Edits to a minibinder against a Streptomyces helix-turn-helix protein

The target is a helix-turn-helix domain-containing protein from Streptomyces.

Target sequence: MPTAGERDYERLATLARRRRAELGLALNDVNAKAGGLSNRTWQRVEKGLEIRETNYVKIDGLLQWAPGSCLLVLDGGDPVPVADAADAPGFQKSPIPLSPDERAEQAREAVQLALVGTAKGATAEEIRAWSDQAVQELRKRGLI

Starting binder sequence: SKALKSIMKSVGKKGLKTLKKKNSKDAKKAKKVLKKMANGKKIKEVTEDDIDDLIDYFFDNQSSPEMFELLTLAIVIKIIMQ

Predicted complex (target, then binder):
Amino acid sequence: MPTAGERDYERLATLARRRRAELGLALNDVNAKAGGLSNRTWQRVEKGLEIRETNYVKIDGLLQWAPGSCLLVLDGGDPVPVADAADAPGFQKSPIPLSPDERAEQAREAVQLALVGTAKGATAEEIRAWSDQAVQELRKRGLI
Amino acid sequence: SKALKSIMKSVGKKGLKTLKKKNSKDAKKAKKVLKKMANGKKIKEVTEDDIDDLIDYFFDNQSSPEMFELLTLAIVIKIIMQ
């Protein structure tokens, strides 16, 4: 009997199979190894079985999903395809992908907050300028 | 320059805490720079190349919001130093 908070491994299995088919990937040793996994671990996911927590991000990579997508699916959410989530890992908290402008604004706010707490003696104008420049640099590096 | 030193000390202290259990060759190299930044007397020995190396380390090791914050502050340090 599933309850709130229980993981839905069968749902992940279904969505993983569909995604693999969309990508035209064969479930074999060569493709699994390219993602840093054994074929057995990949098969377990597609059979609705639990795998090591640390291996779900490798499944995300194989299926071209944003990191954390498997865990979102297990909790009833939807996976985020990499093409829709050209995001820096670690700061996206929503299952709905952010636009490039929304990601830039989120990053700007985070940088500004960090600077207010650390940059003693800085003016508001300096903090804004440094935050804007930092966001530009993050974009150049492909993180946002 | 007061803001630069303050940001550097914060990154140094928080970075050492965040990397406490990281012992790879690259993590040890990053910790050497972070120790200089956390130390008020050694902070002037930190070069732009040191900051570039930290930025590369933080970029290559993004695993948490804490690492992202460290990356953004290291970028700001680089901006101010230029």

All structures here are computed, as is every verdict on whether an edit strengthens, weakens or maintains binding; none is measured.

1. What do F59→E in the binder's third helix and S63→N in the following loop do together? Predicted affinity rises, and this candidate becomes the incumbent, the design that receives the next edits. F59 lies against the target's R141 and L143. Glutamate keeps the L143 contact and pairs its negative charge with R141, while the binder shifts position. That salt bridge is the likely benefit, since residue 63 has no stable target contact in either form, but the edits are not tested apart.

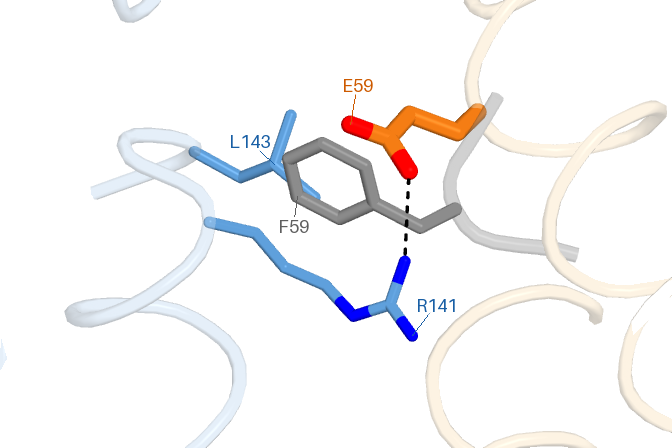
F59→E beside target R141 and L143, with the old side chain in gray, the new one in orange and the target's residues in blue. Each close-up shows one of several predicted models, with close polar atoms joined by dashes; the text follows the consensus of the predictions, so the two can differ.

2. How does K2→R in the first helix fare? The modelled interaction stays about as strong, so the incumbent keeps K2. Lysine only grazes target K120, and arginine grazes K120 and G121. Trading one long, positive side chain for another at the rim of the interface seems to matter little.

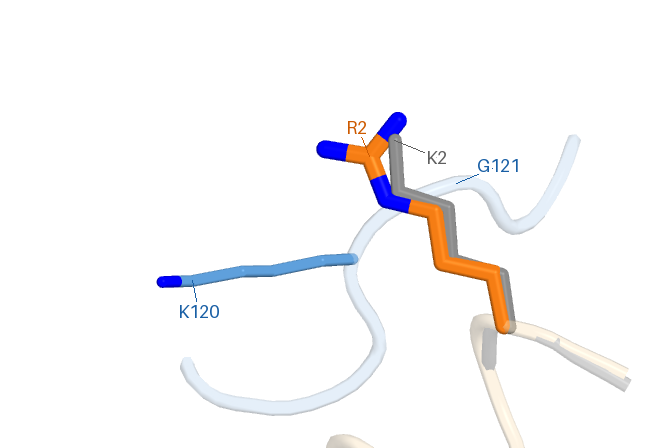
K2→R near target K120 and G121, with the old binder superimposed on the new pose.

3. What follows from F68→A and L73→E in the fourth helix? Predicted affinity falls sharply, and both edits are dropped. F68 rests on target L138, and L73 on target A114 and L115; neither replacement holds a contact. The binder moves, bringing its I7 to target T118 and its L71 to target L143, but its E59, E69 and T72 lose their packing. Removing a ring and putting a charge against a nonpolar patch could each be costly.

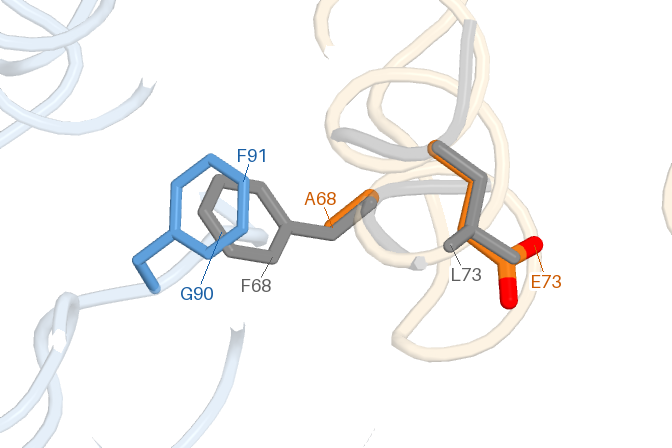
F68→A and L73→E with target G90 and F91, the old binder overlaid on the new pose.

4. What is the effect of S6→N in the first helix? The candidate is predicted to bind more weakly, so serine stays. S6 hydrogen-bonds to the backbone of target T118 and nestles against K120. Asparagine bonds to the K120 backbone instead, losing both original contacts as the pose changes. The short hydroxyl side chain probably fits this stretch of backbone better than a longer amide.

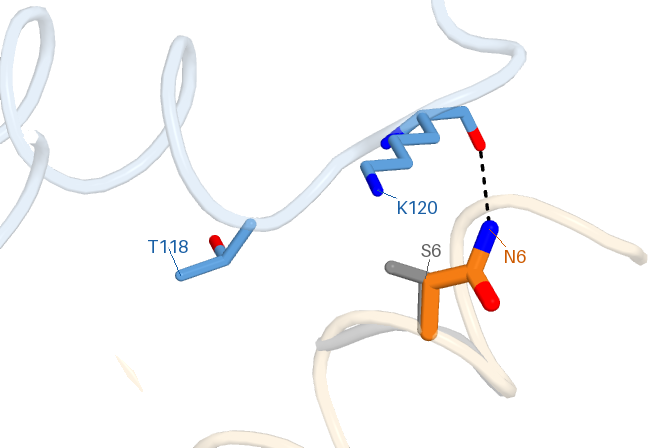
S6→N beside target T118 and K120, with the old binder superimposed on the new pose.

5. How does a candidate with S10→N, I55→H, L71→Q and I80→F compare? It is strongly disfavored by the calculation and is set aside. In the incumbent, S10 meets target T118 and I80 meets target W130, while I55 skims target R141 and L71 skims target L138 and L143. The candidate cannot be placed reliably on the target, so its contacts are unknown and no single edit can be blamed.

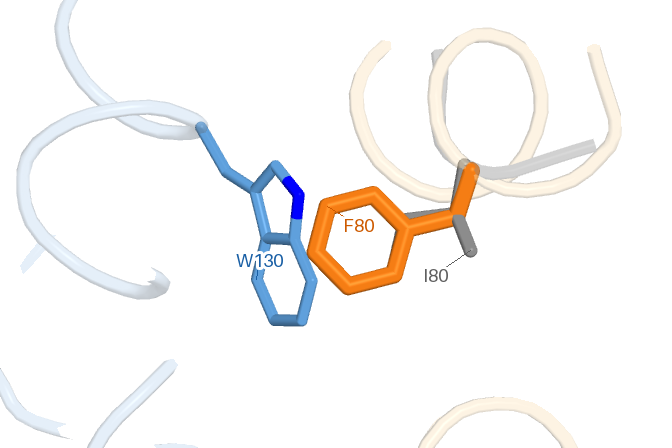
I80→F beside target W130, with the candidate overlaid on the incumbent's pose.

6. What happens with T72→L in the fourth helix? The modelled interaction gets stronger, making this the new incumbent. Threonine contacts only target V111, whereas leucine reaches A110, V111 and L138. A salt bridge also appears between binder D56 and target R141. Wider coverage of this nonpolar patch is a plausible benefit, although the adjustment elsewhere may contribute too.

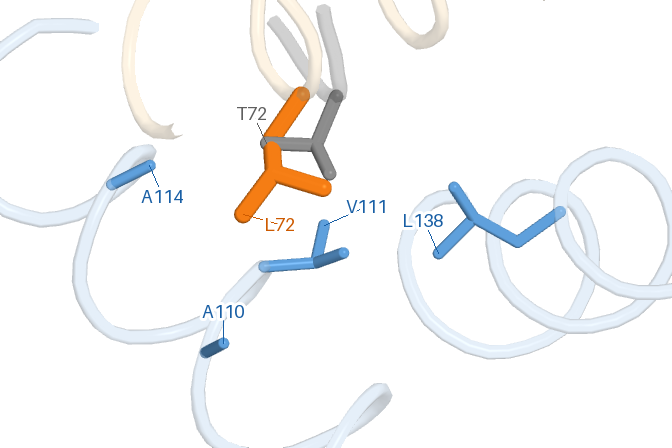
T72→L among target A110, V111, A114 and L138.

7. What comes of K14→M in the first helix and D60→N in the third? Predicted affinity is essentially unchanged, and neither edit is kept. Each removes a charge from a position with no lasting target contact before or after, which probably explains the lack of effect.

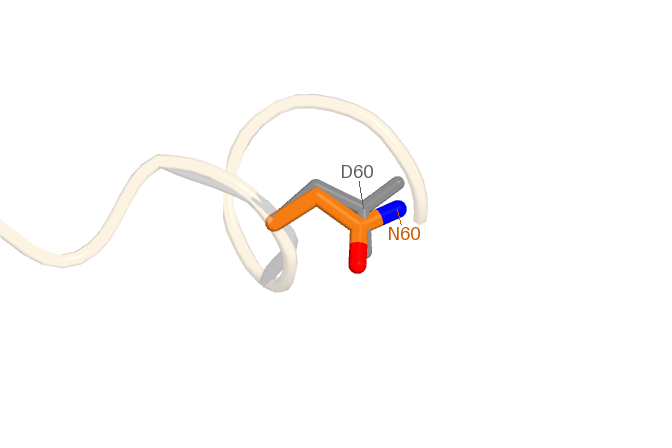
D60→N, with the old binder overlaid on the new pose and no target residue near enough to draw.

8. How does the calculation respond to L72→S in the fourth helix? It shows no clear preference, so L72 remains. Leucine's packing against target A110, V111 and L138 dwindles to serine's faint contact with V111 and L138. However, the binder resettles: its F68 meets target L138, and its A3 meets target A119 and forms a backbone hydrogen bond with K120. These gains may offset the loss, so a large nonpolar side chain does not appear to be the only workable choice here.

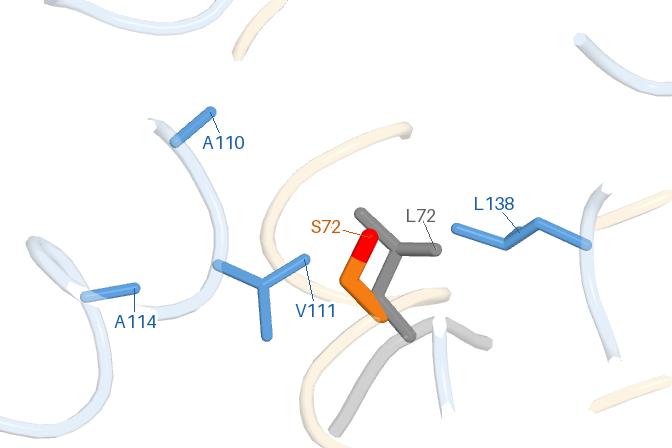
L72→S among target A110, V111, A114 and L138.

9. What do A3→P, E48→L, D60→N and Q62→L do as a set? The candidate is predicted to bind more tightly, and all four edits enter the incumbent. Near the start of the first helix, A3 touches target W130; proline keeps that contact and adds A122. The new loop residue L62 brushes target L143, binder residues 48 and 60 stay out of contact, and binder D56 loses its salt bridge to target R141. Proline is often tolerated in a helix's first turn and its ring may fit well here, but its contribution is not isolated.

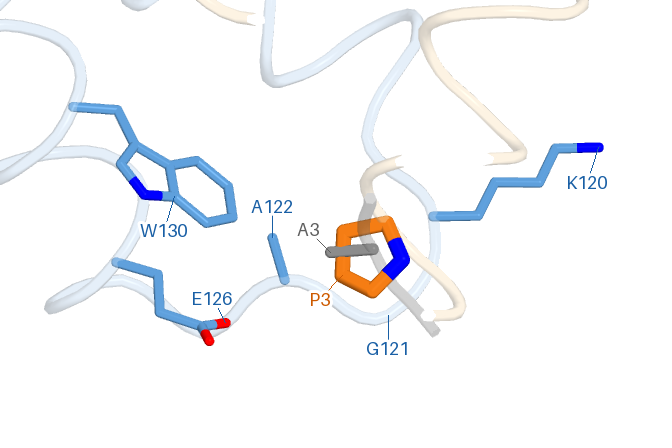
A3→P near target K120, G121, A122, E126 and W130.

10. Where do S64→G, I75→V, I79→W and I80→H lead? The modelled interaction gets much weaker, and the incumbent stands. Apart from the noncontacting loop residue S64, these positions line the fourth helix's binding face: I75 covers target A134, E137 and L138, I79 meets target Q133 and A134, and I80 meets target W130. No dependable pose emerges. Shrinking one isoleucine while replacing two with rings may spoil the fit.

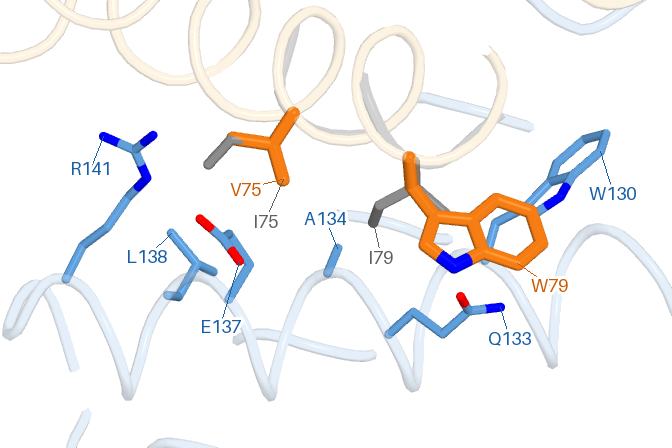
I75→V and I79→W near target Q133, A134, E137 and L138, with the candidate placed on the incumbent's pose.

11. What is the result of E59→W, L73→F, V76→M and I80→F? Predicted affinity falls steeply, and none is retained. Tryptophan cannot reproduce E59's salt bridge to target R141. The other edits put longer or bulkier side chains where L73 meets target A114, V76 meets target L115 and W130, and I80 meets W130. Lost charge pairing and crowding are reasonable suspects, but the candidate's placement is too uncertain to confirm either.

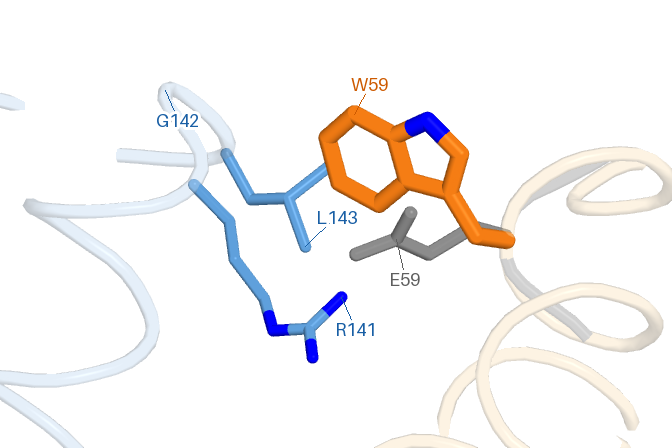
E59→W near target R141, G142 and L143, with the candidate overlaid on the incumbent's pose.

12. How do I7→D, E69→L, L72→M and I80→V fare together? The calculation heavily disfavors them, leaving the incumbent as it is. Binder I7 sits against target L115 and A119, nonpolar neighbors likely to suit aspartate poorly. The other edits alter E69's light contact with target A114, L72's patch around target V111 and I80's contact with target W130. Without a trustworthy pose for the candidate, the cause remains open.

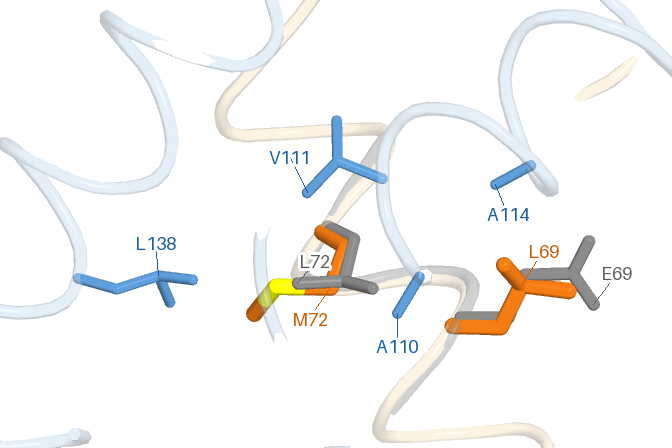
L72→M and E69→L near target A110, V111, A114 and L138, with the candidate placed on the incumbent's pose.

13. What happens when K2→R is combined with N63→L, S64→A and I79→T? This candidate is predicted to bind far more weakly and is discarded. Binder residue 2 still only grazes target K120, and loop residues 63 and 64 stay out of contact. I79 touches target Q133 and A134, but threonine retains only Q133, and the binder shifts. The smaller, more polar side chain is a plausible cause, though the loop edits could act indirectly.

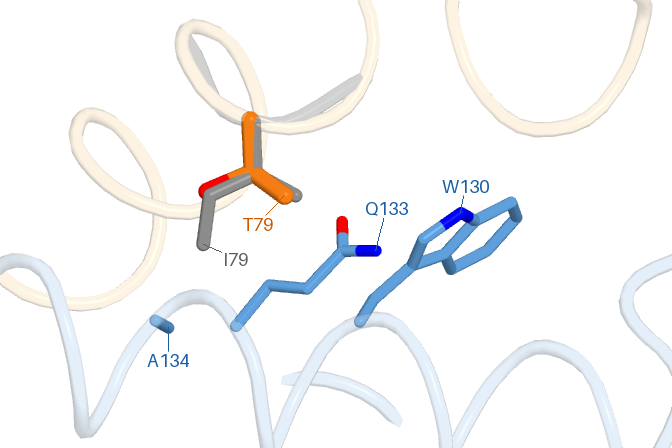
I79→T beside target W130, Q133 and A134, with the old binder superimposed on the new pose.

14. What is the verdict on P3→Q, E59→Y, N63→L and L71→V? The modelled interaction becomes far weaker, so the edits are dropped. Q3 keeps proline's contacts and adds a hydrogen bond to target E126, while binder residues 63 and 71 remain peripheral. Y59 still touches target L143 but loses the salt bridge to R141, and binder S6 loses its bond to the target's K120 backbone. Yet binder D52 and D56 now pair with R141, and I55 leans on it. This mix of gains and losses does not readily explain so large a fall.

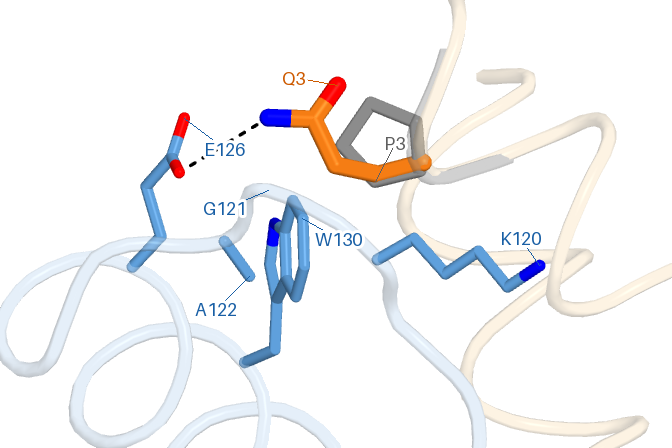
P3→Q near target A122, E126 and W130, with the old binder overlaid on the new pose.

15. What do D56→S, E69→K, L73→I and I75→V bring? Predicted affinity falls a long way, and the incumbent is unchanged. S56 gives up aspartate's faint contact with target R141. K69 sits more closely against target A114 than glutamate does, and I73 preserves leucine's contact there. Valine at 75, one carbon smaller, keeps target A134 and E137 but no longer reaches L138. That gap may matter, as may the loss of negative charge.

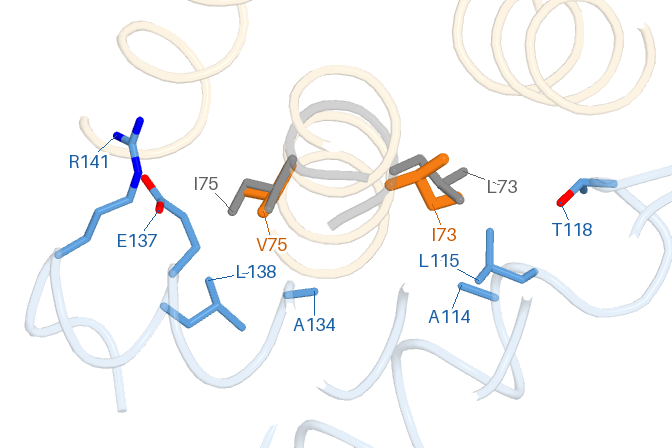
I75→V and L73→I with target A114, L115, A134, E137 and L138.

16. How does the set S6→E, N63→L, S64→Y and L73→Y compare? It is strongly disfavored by the calculation and is not adopted. Glutamate loses S6's hydrogen bonds to the target backbone at T118 and K120, and the loop edits add no contacts. Y73 keeps target A114, bonds to its backbone and reaches T118. However, the pose changes, parting binder L72 from target A110 and binder I75 from target L138. The losses appear to outweigh what tyrosine adds.

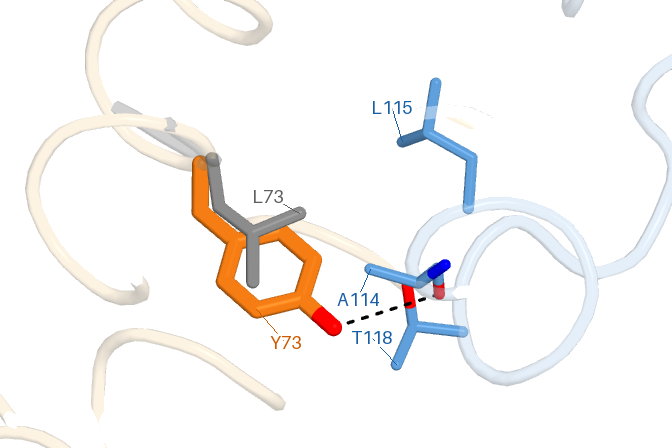
L73→Y beside target A114, L115 and T118, with the old binder superimposed on the new pose.

17. What follows from S6→E, I7→W, E69→Y and I79→L? The candidate is predicted to bind much more weakly, and the incumbent holds. The edits remove S6's hydrogen-bonding hydroxyl, put a large ring where I7 meets target L115 and A119, and reshape the side chains facing target A114, Q133 and A134. Crowding along the first helix is conceivable, but there is no reliable model of the new contacts.

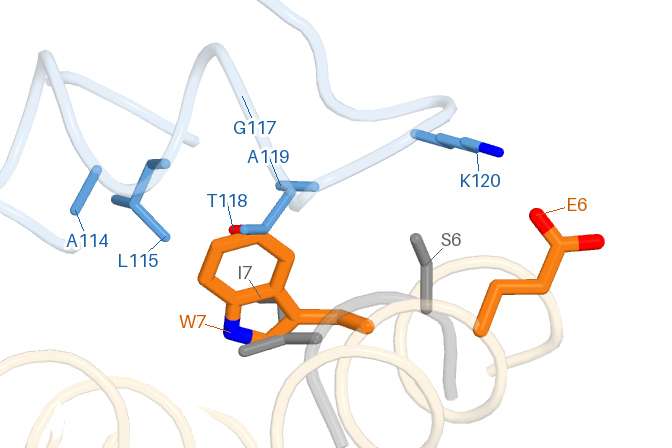
I7→W and S6→E near target L115, T118, A119 and K120, with the candidate placed on the incumbent's pose.

The best design overall is candidate 9, which carries A3→P, E48→L, F59→E, D60→N, Q62→L, S63→N and T72→L. It is predicted to bind far more tightly than the starting binder, and its interface is modelled with confidence.

Final binder sequence: SKPLKSIMKSVGKKGLKTLKKKNSKDAKKAKKVLKKMANGKKIKEVTLDDIDDLIDYFENNLNSPEMFELLLLAIVIKIIMQ

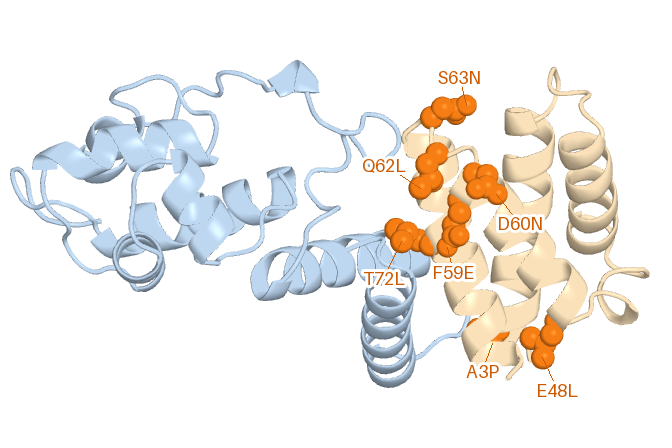
The final complex, with the target in pale blue, the binder in pale orange and side chains that differ from the start as orange spheres.

Against this target, the predictions favor a face of aliphatic side chains on the binder's fourth helix. L72 covers target A110, V111 and L138; L73 meets target A114; I75 and I79 lie along the target helix from Q133 to L138; and V76 and I80 share target W130. Position 72 allows some freedom, since leucine is favored over threonine but serine does about as well as leucine in a shifted pose.

On the first helix, the favored design has P3 against target A122 and W130, nonpolar I7 against target L115 and A119, and small S10 against target T118. Serine is preferred at position 6, where it bonds to the target backbone. On the third helix, the predictions favor an acidic residue at 59, opposite target R141.

The calculation disfavors candidates that put charge at binder positions 7 or 73, lengthen residue 6, trim 75 or 79, or bring aromatic rings into the contact face. Apart from S6→N, these warnings rest on combined edits, so they are less certain for any one position. Edits confined to the rim or to noncontacting positions leave predicted affinity about level in the cases tried, and an added hydrogen bond is no assurance of a predicted gain when existing contacts are lost.